Engineer: The target is antibiotic biosynthesis monooxygenase from Hyphomicrobiales.

Target sequence: MIVEATNYFAKEGLADAVLKQRREASDIRHRLGLAPGLILLKLEGDGPDVRWECRFASREAYEADRAARAASPDFEEARRAMHRLLVKFERHVSMEADAGGHTFQSG

Starting nanobody, numbered sequentially along the chain: EVQLVESGGGLVQPGGSLRLSCVGSGRISGILFTGWYRQAPGQEPEFLARIYKGGSTDYADSVKGRFTISRDLAKSTVYLQMDYLKPEDTAVYYCNALDGETISFAWGQGTQVTVSS

The predicted pose of the binder on its target:
């Protein structure tokens, strides 16, 4: 299970605009037949104003999703529009690990 | 360049079945997935199903359990088996393919499916 995450750190006063732009990007994903992903808003602590996550069943599904976005002029424009709103952007791709110690064992 | 041709559409009664075919030609070795979409008049296109190069599949919730995507690699053909058809399945059905070498989509011309008594 692969998780892609993007962290959006908004310019002063622009967190609502970043959320709107992230929703636009998820609408484009829907029109491409891609999962819209999960949008998370900062509740407390030091972190991004907006975070997007999407899970992929395999590396193949993840790489195909990346290629589909790259093939979309609308998505490229949405990405450029987002970056005009940000002071910082981070992108992370991770593999999901189990929590450990929750497997049922027999003796 | 990848070229796609759909076939198998037609008129069918509610509760009936159809199998659509999407035949690919040209430089198909770089295709990352092939998918099916539909569009009814006045509506946005709707994703239905996708099969990846490695053989795994995705389905829209609206058709899961009724539609099945499959392929025949020797014939360069992707199929959509549609069972228990309903009038709301009436639409033009399109296949597409994502070419990973050109980073572009190829689309078929579409095939009409009409579900009516």
């Amino acid at each position: 299970m692969i998780v892609e995450a993007t962290n959006y750190f908004a310019k002063e006063g622009l967190a609502d605009a970043v959320l709107k732009q992230r929703r636009e990007a998820s609408d484009i994903r829907h029109r491409l037949g891609l999962a819209p992903g999960l949008i998370l808003l900062k509740l407390e602590g030091d972190g991004p104003d907006v975070r997007w996550e999407c899970r992929f069943a395999s590396r193949e599904a993840y790489e195909a999703d990346r290629a589909a976005r790259a093939a979309s002029p609308d998505f490229e424009e949405a990405r450029r529009a987002m970056h005009r709103l940000l002071v910082k952007f981070e992108r992370h791709v991770s593999m999901e690990a189990d929590a450990g110690g929750h497997t049922f064992q027999s003796g | 360049e990848v070229q796609l041709v759909e076939s198998g559409g037609g008129l069918v009664q509610p509760g009936g079945s159809l199998r659509l075919s999407c035949v690919g030609s040209g430089r198909i070795s770089g295709i990352l997935f092939t998918g099916w979409y539909r569009q009814a008049p006045g509506q946005e296109p709707e994703f239905l199903a996708r099969i990846y190069k490695g053989g795994s599949t995705d389905y829209a919730d609206s058709v899961k359990g009724r539609f099945t995507i499959s392929r025949d690699l020797a014939k360069s053909t992707v199929y959509l088996q549609m069972d228990y058809l309903k009038p709301e399945d009436t639409a033009v059905y399109y296949c597409n393919a994502l070419d990973g070498e050109t980073i572009s989509f190829a689309w078929g011309q579409g095939t009409q499916v009409t579900v009516s008594s």

Analyst: None of these binders has been made or tested, so every structure and binding effect is a prediction.

Engineer: What happens when the binder takes L32M in CDR1 and S104T in CDR3?

Analyst: Predicted binding is stronger, and this mutant becomes the current lead. Binder Leu32 touches the target's Ala64, while the longer, flexible methionine also reaches Glu63 and Ala67 on the same helix. Binder Leu98 picks up Ala64 too. Thr104 only grazes target Ala71, as the serine does, so methionine is the likelier contributor, though the edits aren't separated.

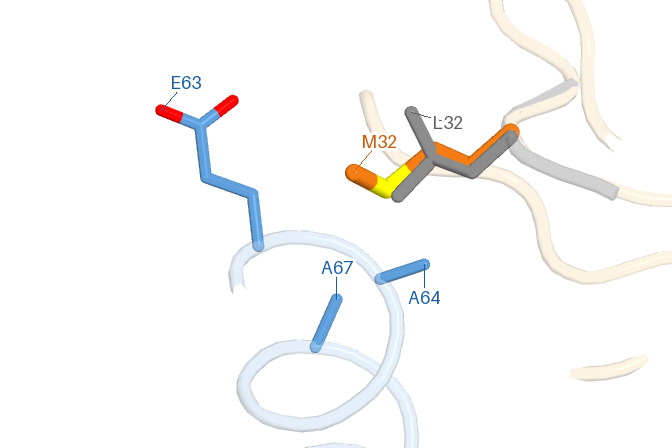
L32M beside target Glu63, Ala64 and Ala67, with the old side chain gray, the new one orange and target residues blue. The close-ups each come from a single predicted structure, whose polar contacts are dashed; the description keeps to bonds found in a majority of the models.

Engineer: What about F33I in CDR1 with R50S in CDR2?

Analyst: They are expected to hurt badly, and no reliable binding pose emerges. In the current lead, binder Phe33 rests against target Ala64, and binder Arg50 hydrogen-bonds to the backbone of Gly33 in a target loop. Serine is probably too short for that bond, and isoleucine lacks the flat ring. Either could be responsible.

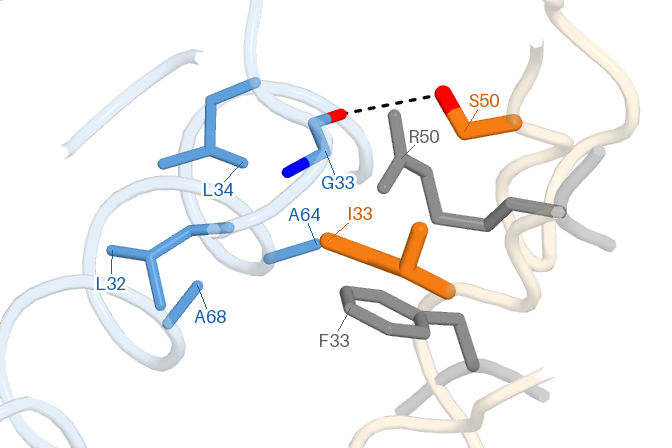
R50S and F33I, with target Leu32, Gly33, Leu34, Ala64 and Ala68.

Engineer: And R50K, together with L98F in CDR3?

Analyst: Predicted binding is much weaker, with no trustworthy placement on the target. Lysine keeps the charge but lacks arginine's branched array of hydrogen-bond donors. Binder Leu98 sits against target Ala64, Ala67 and Ala68, where a rigid ring might not fit.

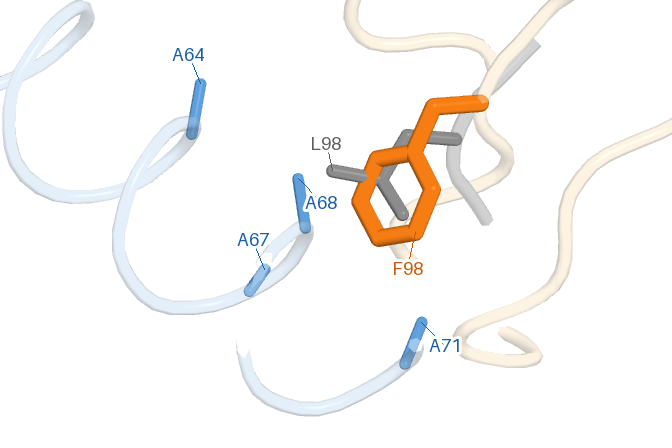
L98F, with target Ala64, Ala67, Ala68 and Ala71.

Engineer: How does F33W fare alongside Y52K in CDR2?

Analyst: The pair is expected to hurt severely, leaving the pose uncertain. Binder Tyr52 covers target Glu60, Ala61 and Ala64. Lysine might seem a partner for the glutamate, but it gives up a broad face over the alanines. Tryptophan could also crowd the spot Phe33 occupies beside target Ala64.

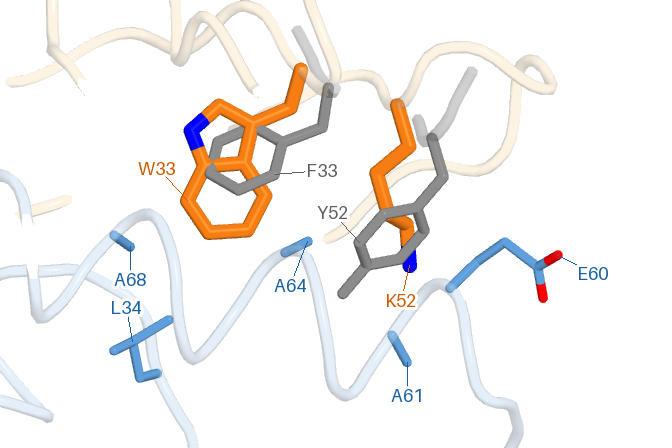
Y52K and F33W, with target Leu34, Glu60, Ala61, Ala64 and Ala68.

Engineer: What do S56A in CDR2 and F105H in CDR3 do?

Analyst: They make predicted binding far weaker, and the complex can't be modelled with confidence. Binder Ser56 only brushes target Glu60, whereas Phe105 lies against target Ala68 and Ala71. I suspect the histidine, since those methyl groups offer its polar ring no hydrogen bond.

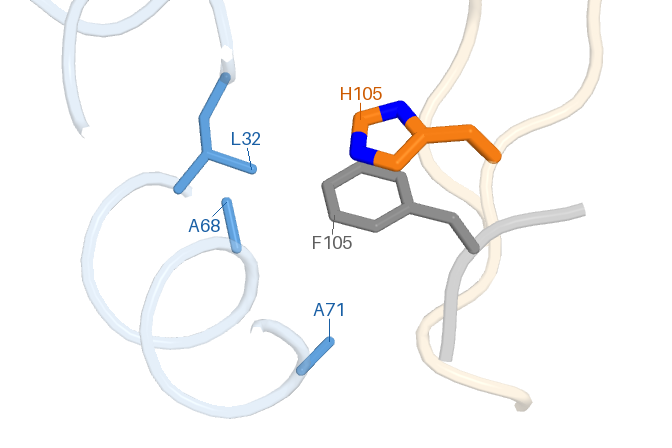
F105H, with target Leu32, Ala68 and Ala71.

Engineer: Suppose the edits are R50Y and F105L.

Analyst: Expect them to hurt a great deal, as no dependable pose is found. Tyrosine may be unable to reproduce Arg50's bond to the target's Gly33 backbone. Leucine stays nonpolar but offers target Ala68 and Ala71 less surface than Phe105 does.

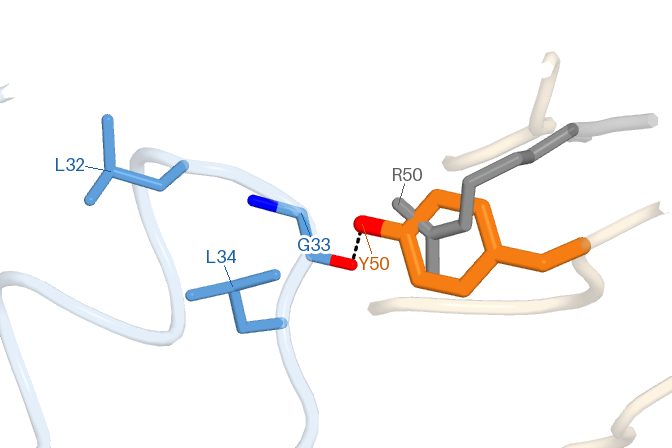
R50Y, with target Leu32, Gly33 and Leu34.

Engineer: What about R50V with K53R, both in CDR2?

Analyst: Predicted binding is again much weaker, without a credible pose. Valine's side chain cannot hydrogen-bond to target Gly33, while binder Lys53 has only a glancing contact with target Glu60 to lose. Every Arg50 replacement has gone this way, which suggests the arginine matters, although each comes with another edit.

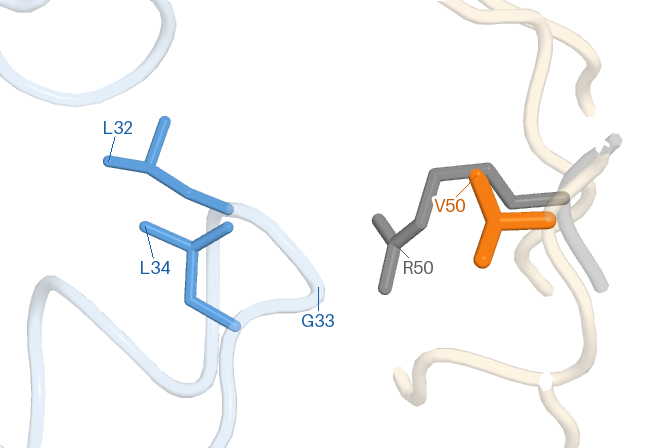
R50V, with target Leu32, Gly33 and Leu34.

Engineer: And M32T combined with Y52G?

Analyst: This mutant is expected to hurt binding heavily, and its position on the target is unresolved. Threonine is shorter than the methionine spanning target Glu63, Ala64 and Ala67, and glycine removes the ring over Glu60, Ala61 and Ala64. Together they probably leave much of that helix uncovered.

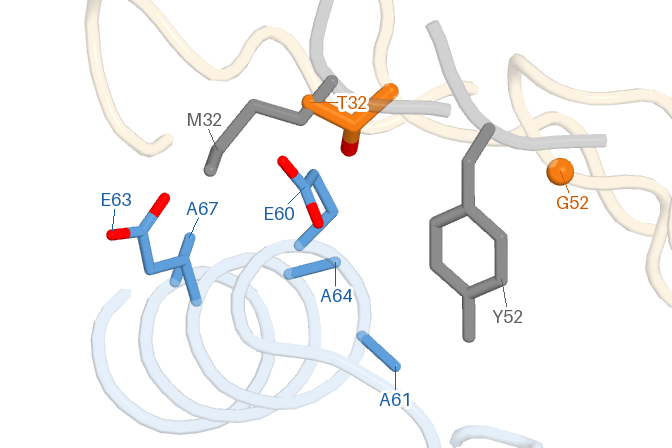
M32T and Y52G, with target Glu60, Ala61, Glu63, Ala64 and Ala67.

Engineer: What comes of G54S in CDR2 and E101A in CDR3?

Analyst: They are expected to help, and both carry forward into the current lead. Binder Gly54 hydrogen-bonds to target Glu60 through its backbone. Serine keeps that bond and adds one from its hydroxyl, a natural partner for a carboxylate. Binder position 101 has no lasting target contact either way, so serine is the more obvious explanation, though removing a charge could matter.

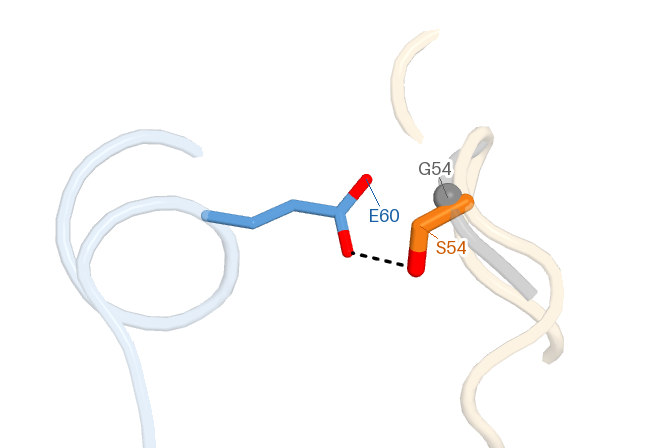
G54S, with target Glu60.

Engineer: How about Y52F with L98V?

Analyst: Predicted binding is far weaker, and no convincing pose remains. Phenylalanine drops the hydroxyl but keeps the ring that covers target Glu60, Ala61 and Ala64. Valine shortens the side chain lying against target Ala64, Ala67 and Ala68. This mutant alone can't tell us which matters.

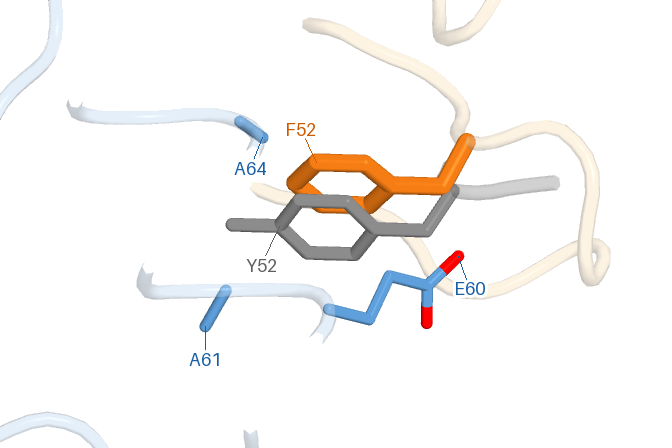
Y52F, with target Glu60, Ala61 and Ala64.

Engineer: What if CDR3 takes L98I and F105M?

Analyst: That is expected to hurt. Ile98 keeps target Ala67 and Ala68 but loses Ala64, perhaps because it branches closer to the backbone. Met105 keeps target Ala68 and trades Ala71 for the target's Leu32. Binder Phe33 gains target Ala68 and binder Tyr37 gains target Gly33, but these apparently don't compensate.

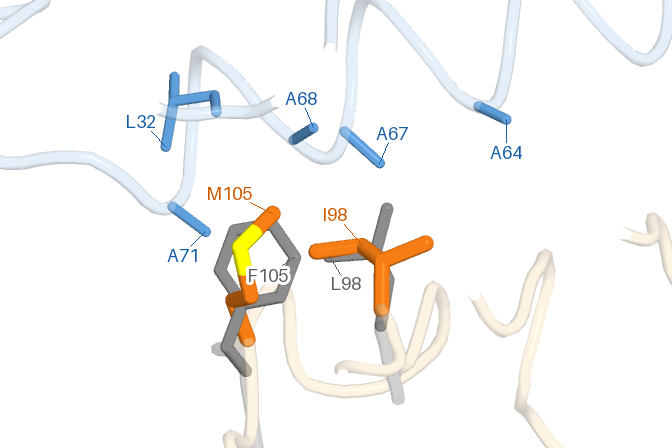
L98I and F105M, with target Leu32, Ala64, Ala67, Ala68 and Ala71.

Engineer: And L98V with I103P, also in CDR3?

Analyst: Predicted binding comes out weaker. Val98, like isoleucine there, misses target Ala64. In the current lead, binder Ile103 touches target Ala67, Ala70 and Ala71, but proline here retains only Ala70. Binder Met32 also loses target Ala67, so the fit along the helix seems to loosen.

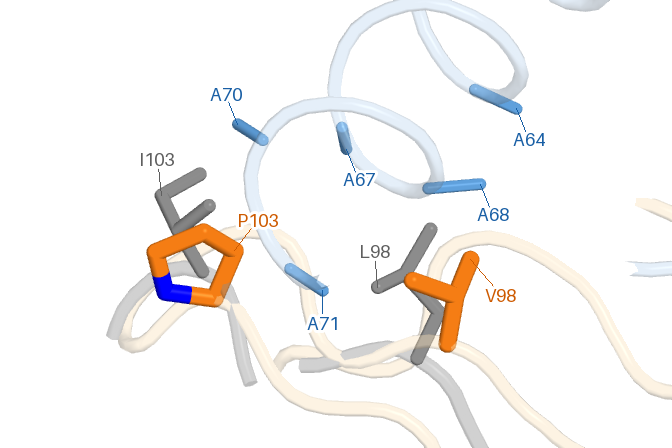
L98V and I103P, with target Ala64, Ala67, Ala68, Ala70 and Ala71.

Engineer: What does Y52F do when paired with I103P?

Analyst: The combination is expected to help, and it becomes the current lead. Phe52 covers target Glu60, Ala61 and Ala64 just as tyrosine does, and Pro103 keeps isoleucine's contacts with Ala67, Ala70 and Ala71. Unchanged contacts don't explain the gain, though proline may stiffen the loop. Both edits fare poorly beside L98V, which points to valine as the liability in those mutants.

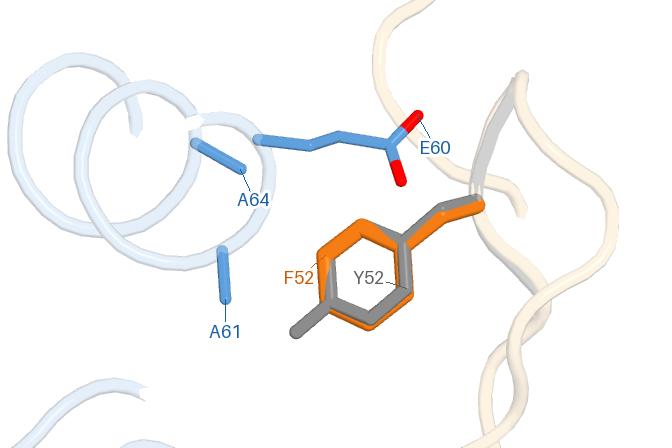
Y52F, with target Glu60, Ala61 and Ala64.

Engineer: What if M32L and S54G restore the starting residues at those positions?

Analyst: Predicted binding weakens. Binder Leu32 touches only target Ala64, giving up Glu63 and Ala67. Gly54 keeps its backbone bond to target Glu60 but has no hydroxyl to offer. This supports keeping methionine and serine, without showing what each is worth.

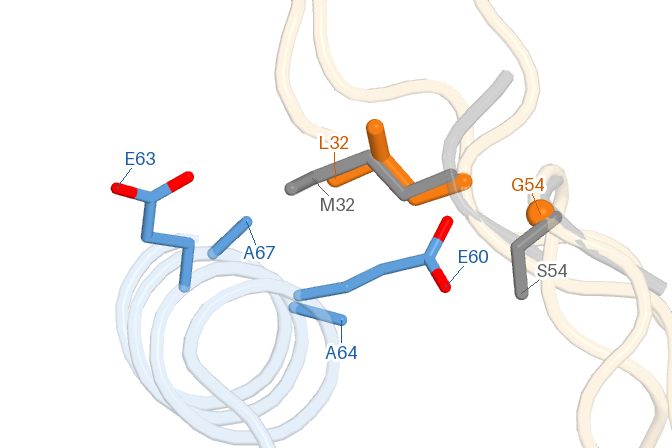
M32L and S54G, with target Glu60, Glu63, Ala64 and Ala67.

Engineer: How does F52L fare with G100T in CDR3?

Analyst: It is expected to hurt considerably. Leu52 holds on to target Glu60 but loses Ala61 and Ala64. Binder Gly100 skims target Ala67, whereas threonine makes no persistent contact. Binder Leu98 also loses target Ala64, and Pro103 loses Ala70 and Ala71. Replacing a flexible glycine may reshape CDR3 while the smaller leucine uncovers the helix.

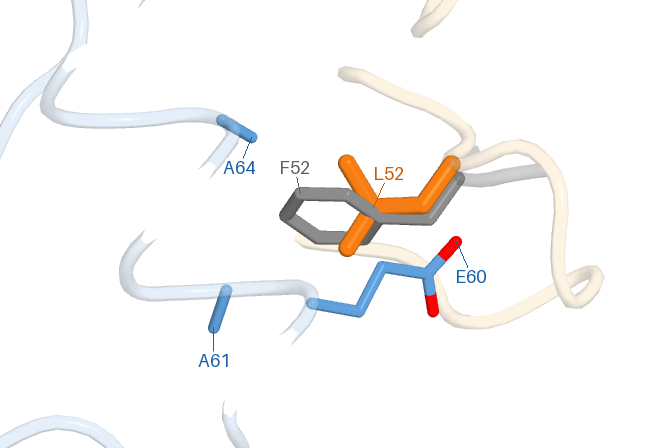
F52L, with target Glu60, Ala61 and Ala64.

Engineer: What about F52D and P103A?

Analyst: Much weaker binding is predicted, and the binder finds no well-defined position. Aspartate would replace the ring with a negative charge near target Glu60, inviting repulsion. Alanine gives up proline's constraint and some of the surface facing target Ala67, Ala70 and Ala71.

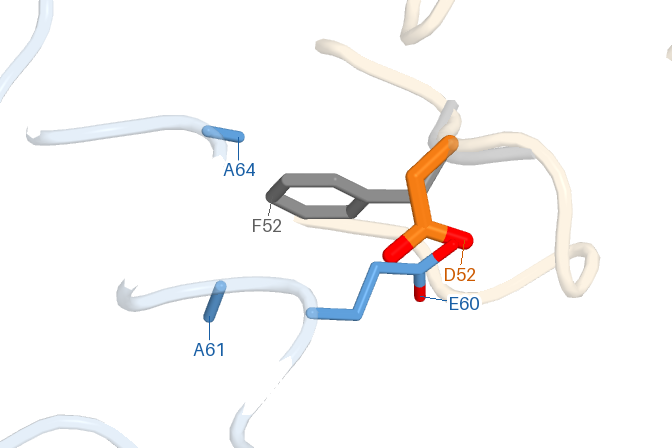
F52D laid onto the earlier design's pose, with target Glu60, Ala61 and Ala64.

Engineer: And F52L with G100D?

Analyst: These edits are expected to hurt, though less than F52L with G100T. Leu52 now touches target Glu60 and Ala61 but still misses Ala64. Asp100 has no stable target contact, and binder Leu98 again loses Ala64. The difference between the mutants shows that position 100 influences the prediction, perhaps through loop shape.

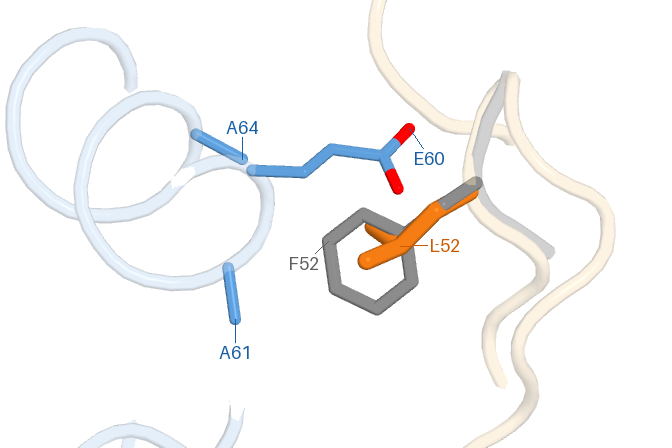
F52L, with target Glu60, Ala61 and Ala64.

Engineer: What happens with M32I and S54R?

Analyst: Predicted binding is far weaker, with no pose to rely on. Isoleucine probably lacks methionine's reach across target Glu63, Ala64 and Ala67. Arginine could in principle pair with target Glu60, but may be too bulky where serine bonds at close range.

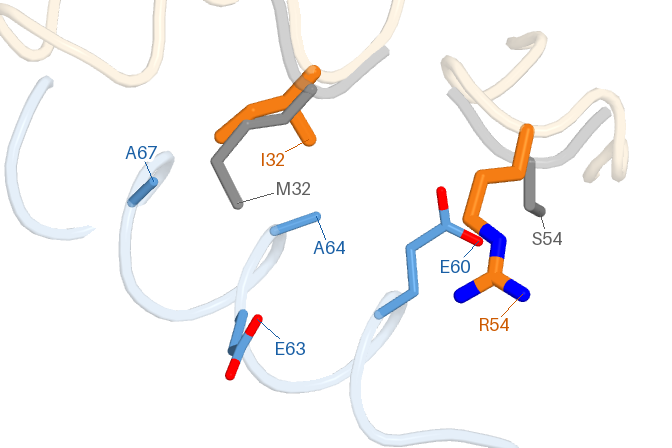
M32I and S54R, with target Glu60, Glu63, Ala64 and Ala67.

Engineer: And F52W with K53R?

Analyst: They are expected to hurt sharply, and the binding arrangement is left in doubt. Tryptophan may be too large for Phe52's place over target Glu60, Ala61 and Ala64. In the current lead, binder Lys53 bonds to Glu60 through its backbone, which arginine could also do, so the contacts give no clear reason to blame K53R.

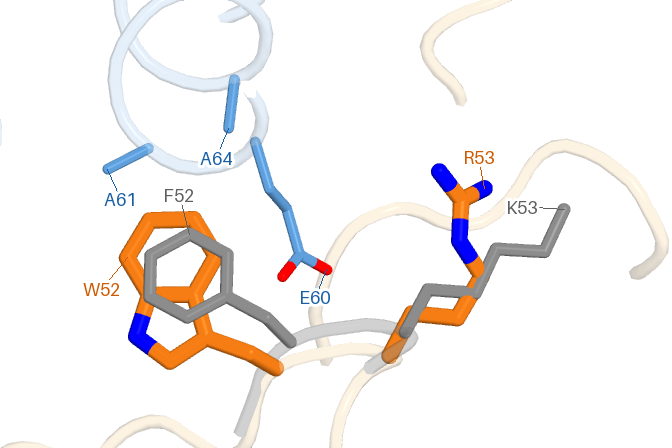
F52W and K53R, with target Glu60, Ala61 and Ala64.

Engineer: Which design comes out best overall?

Analyst: The one carrying L32M, Y52F, G54S, E101A, I103P and S104T. Its predicted binding is much stronger than the starting nanobody's, and its interface is modelled with confidence.

Its sequence is: EVQLVESGGGLVQPGGSLRLSCVGSGRISGIMFTGWYRQAPGQEPEFLARIFKSGSTDYADSVKGRFTISRDLAKSTVYLQMDYLKPEDTAVYYCNALDGATPTFAWGQGTQVTVSS

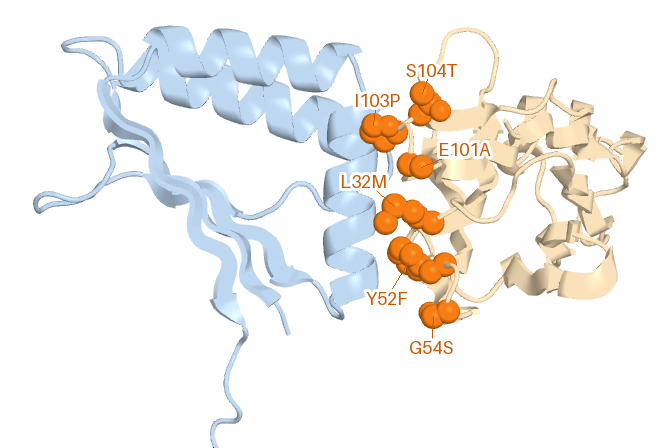
The final complex, with the target pale blue, the binder pale orange and side chains that differ from the start as orange spheres.

Engineer: So what does this target want from a binder?

Analyst: The predictions favor close-fitting nonpolar side chains along its alanine-rich helix. Target Ala64 is the hub, met by the binder's flexible Met32, the rings of Phe33 and Phe52, and Leu98. Farther along, binder Pro103 covers Ala67, Ala70 and Ala71, while Phe105 meets Ala68, Ala71 and the target's Leu32.

Hydrogen bonds flank that patch. Target Glu60 takes them from the backbones of binder residues 53 and 54 and from the small Ser54 side chain. On the other side, binder Arg50 bonds to the backbone of target Gly33, and framework Tyr37 to that of target Leu32, with framework Phe47 resting against Gly33.

Because the edits come in pairs, individual blame is inferred. Still, the predictions argue against replacing binder Arg50, Phe33, Phe105 or Gly100, swapping Leu98 even for a close relative, shortening Met32, or putting a bulky residue at 54. At position 52 they favor a six-membered aromatic ring and disfavor anything charged, smaller or larger.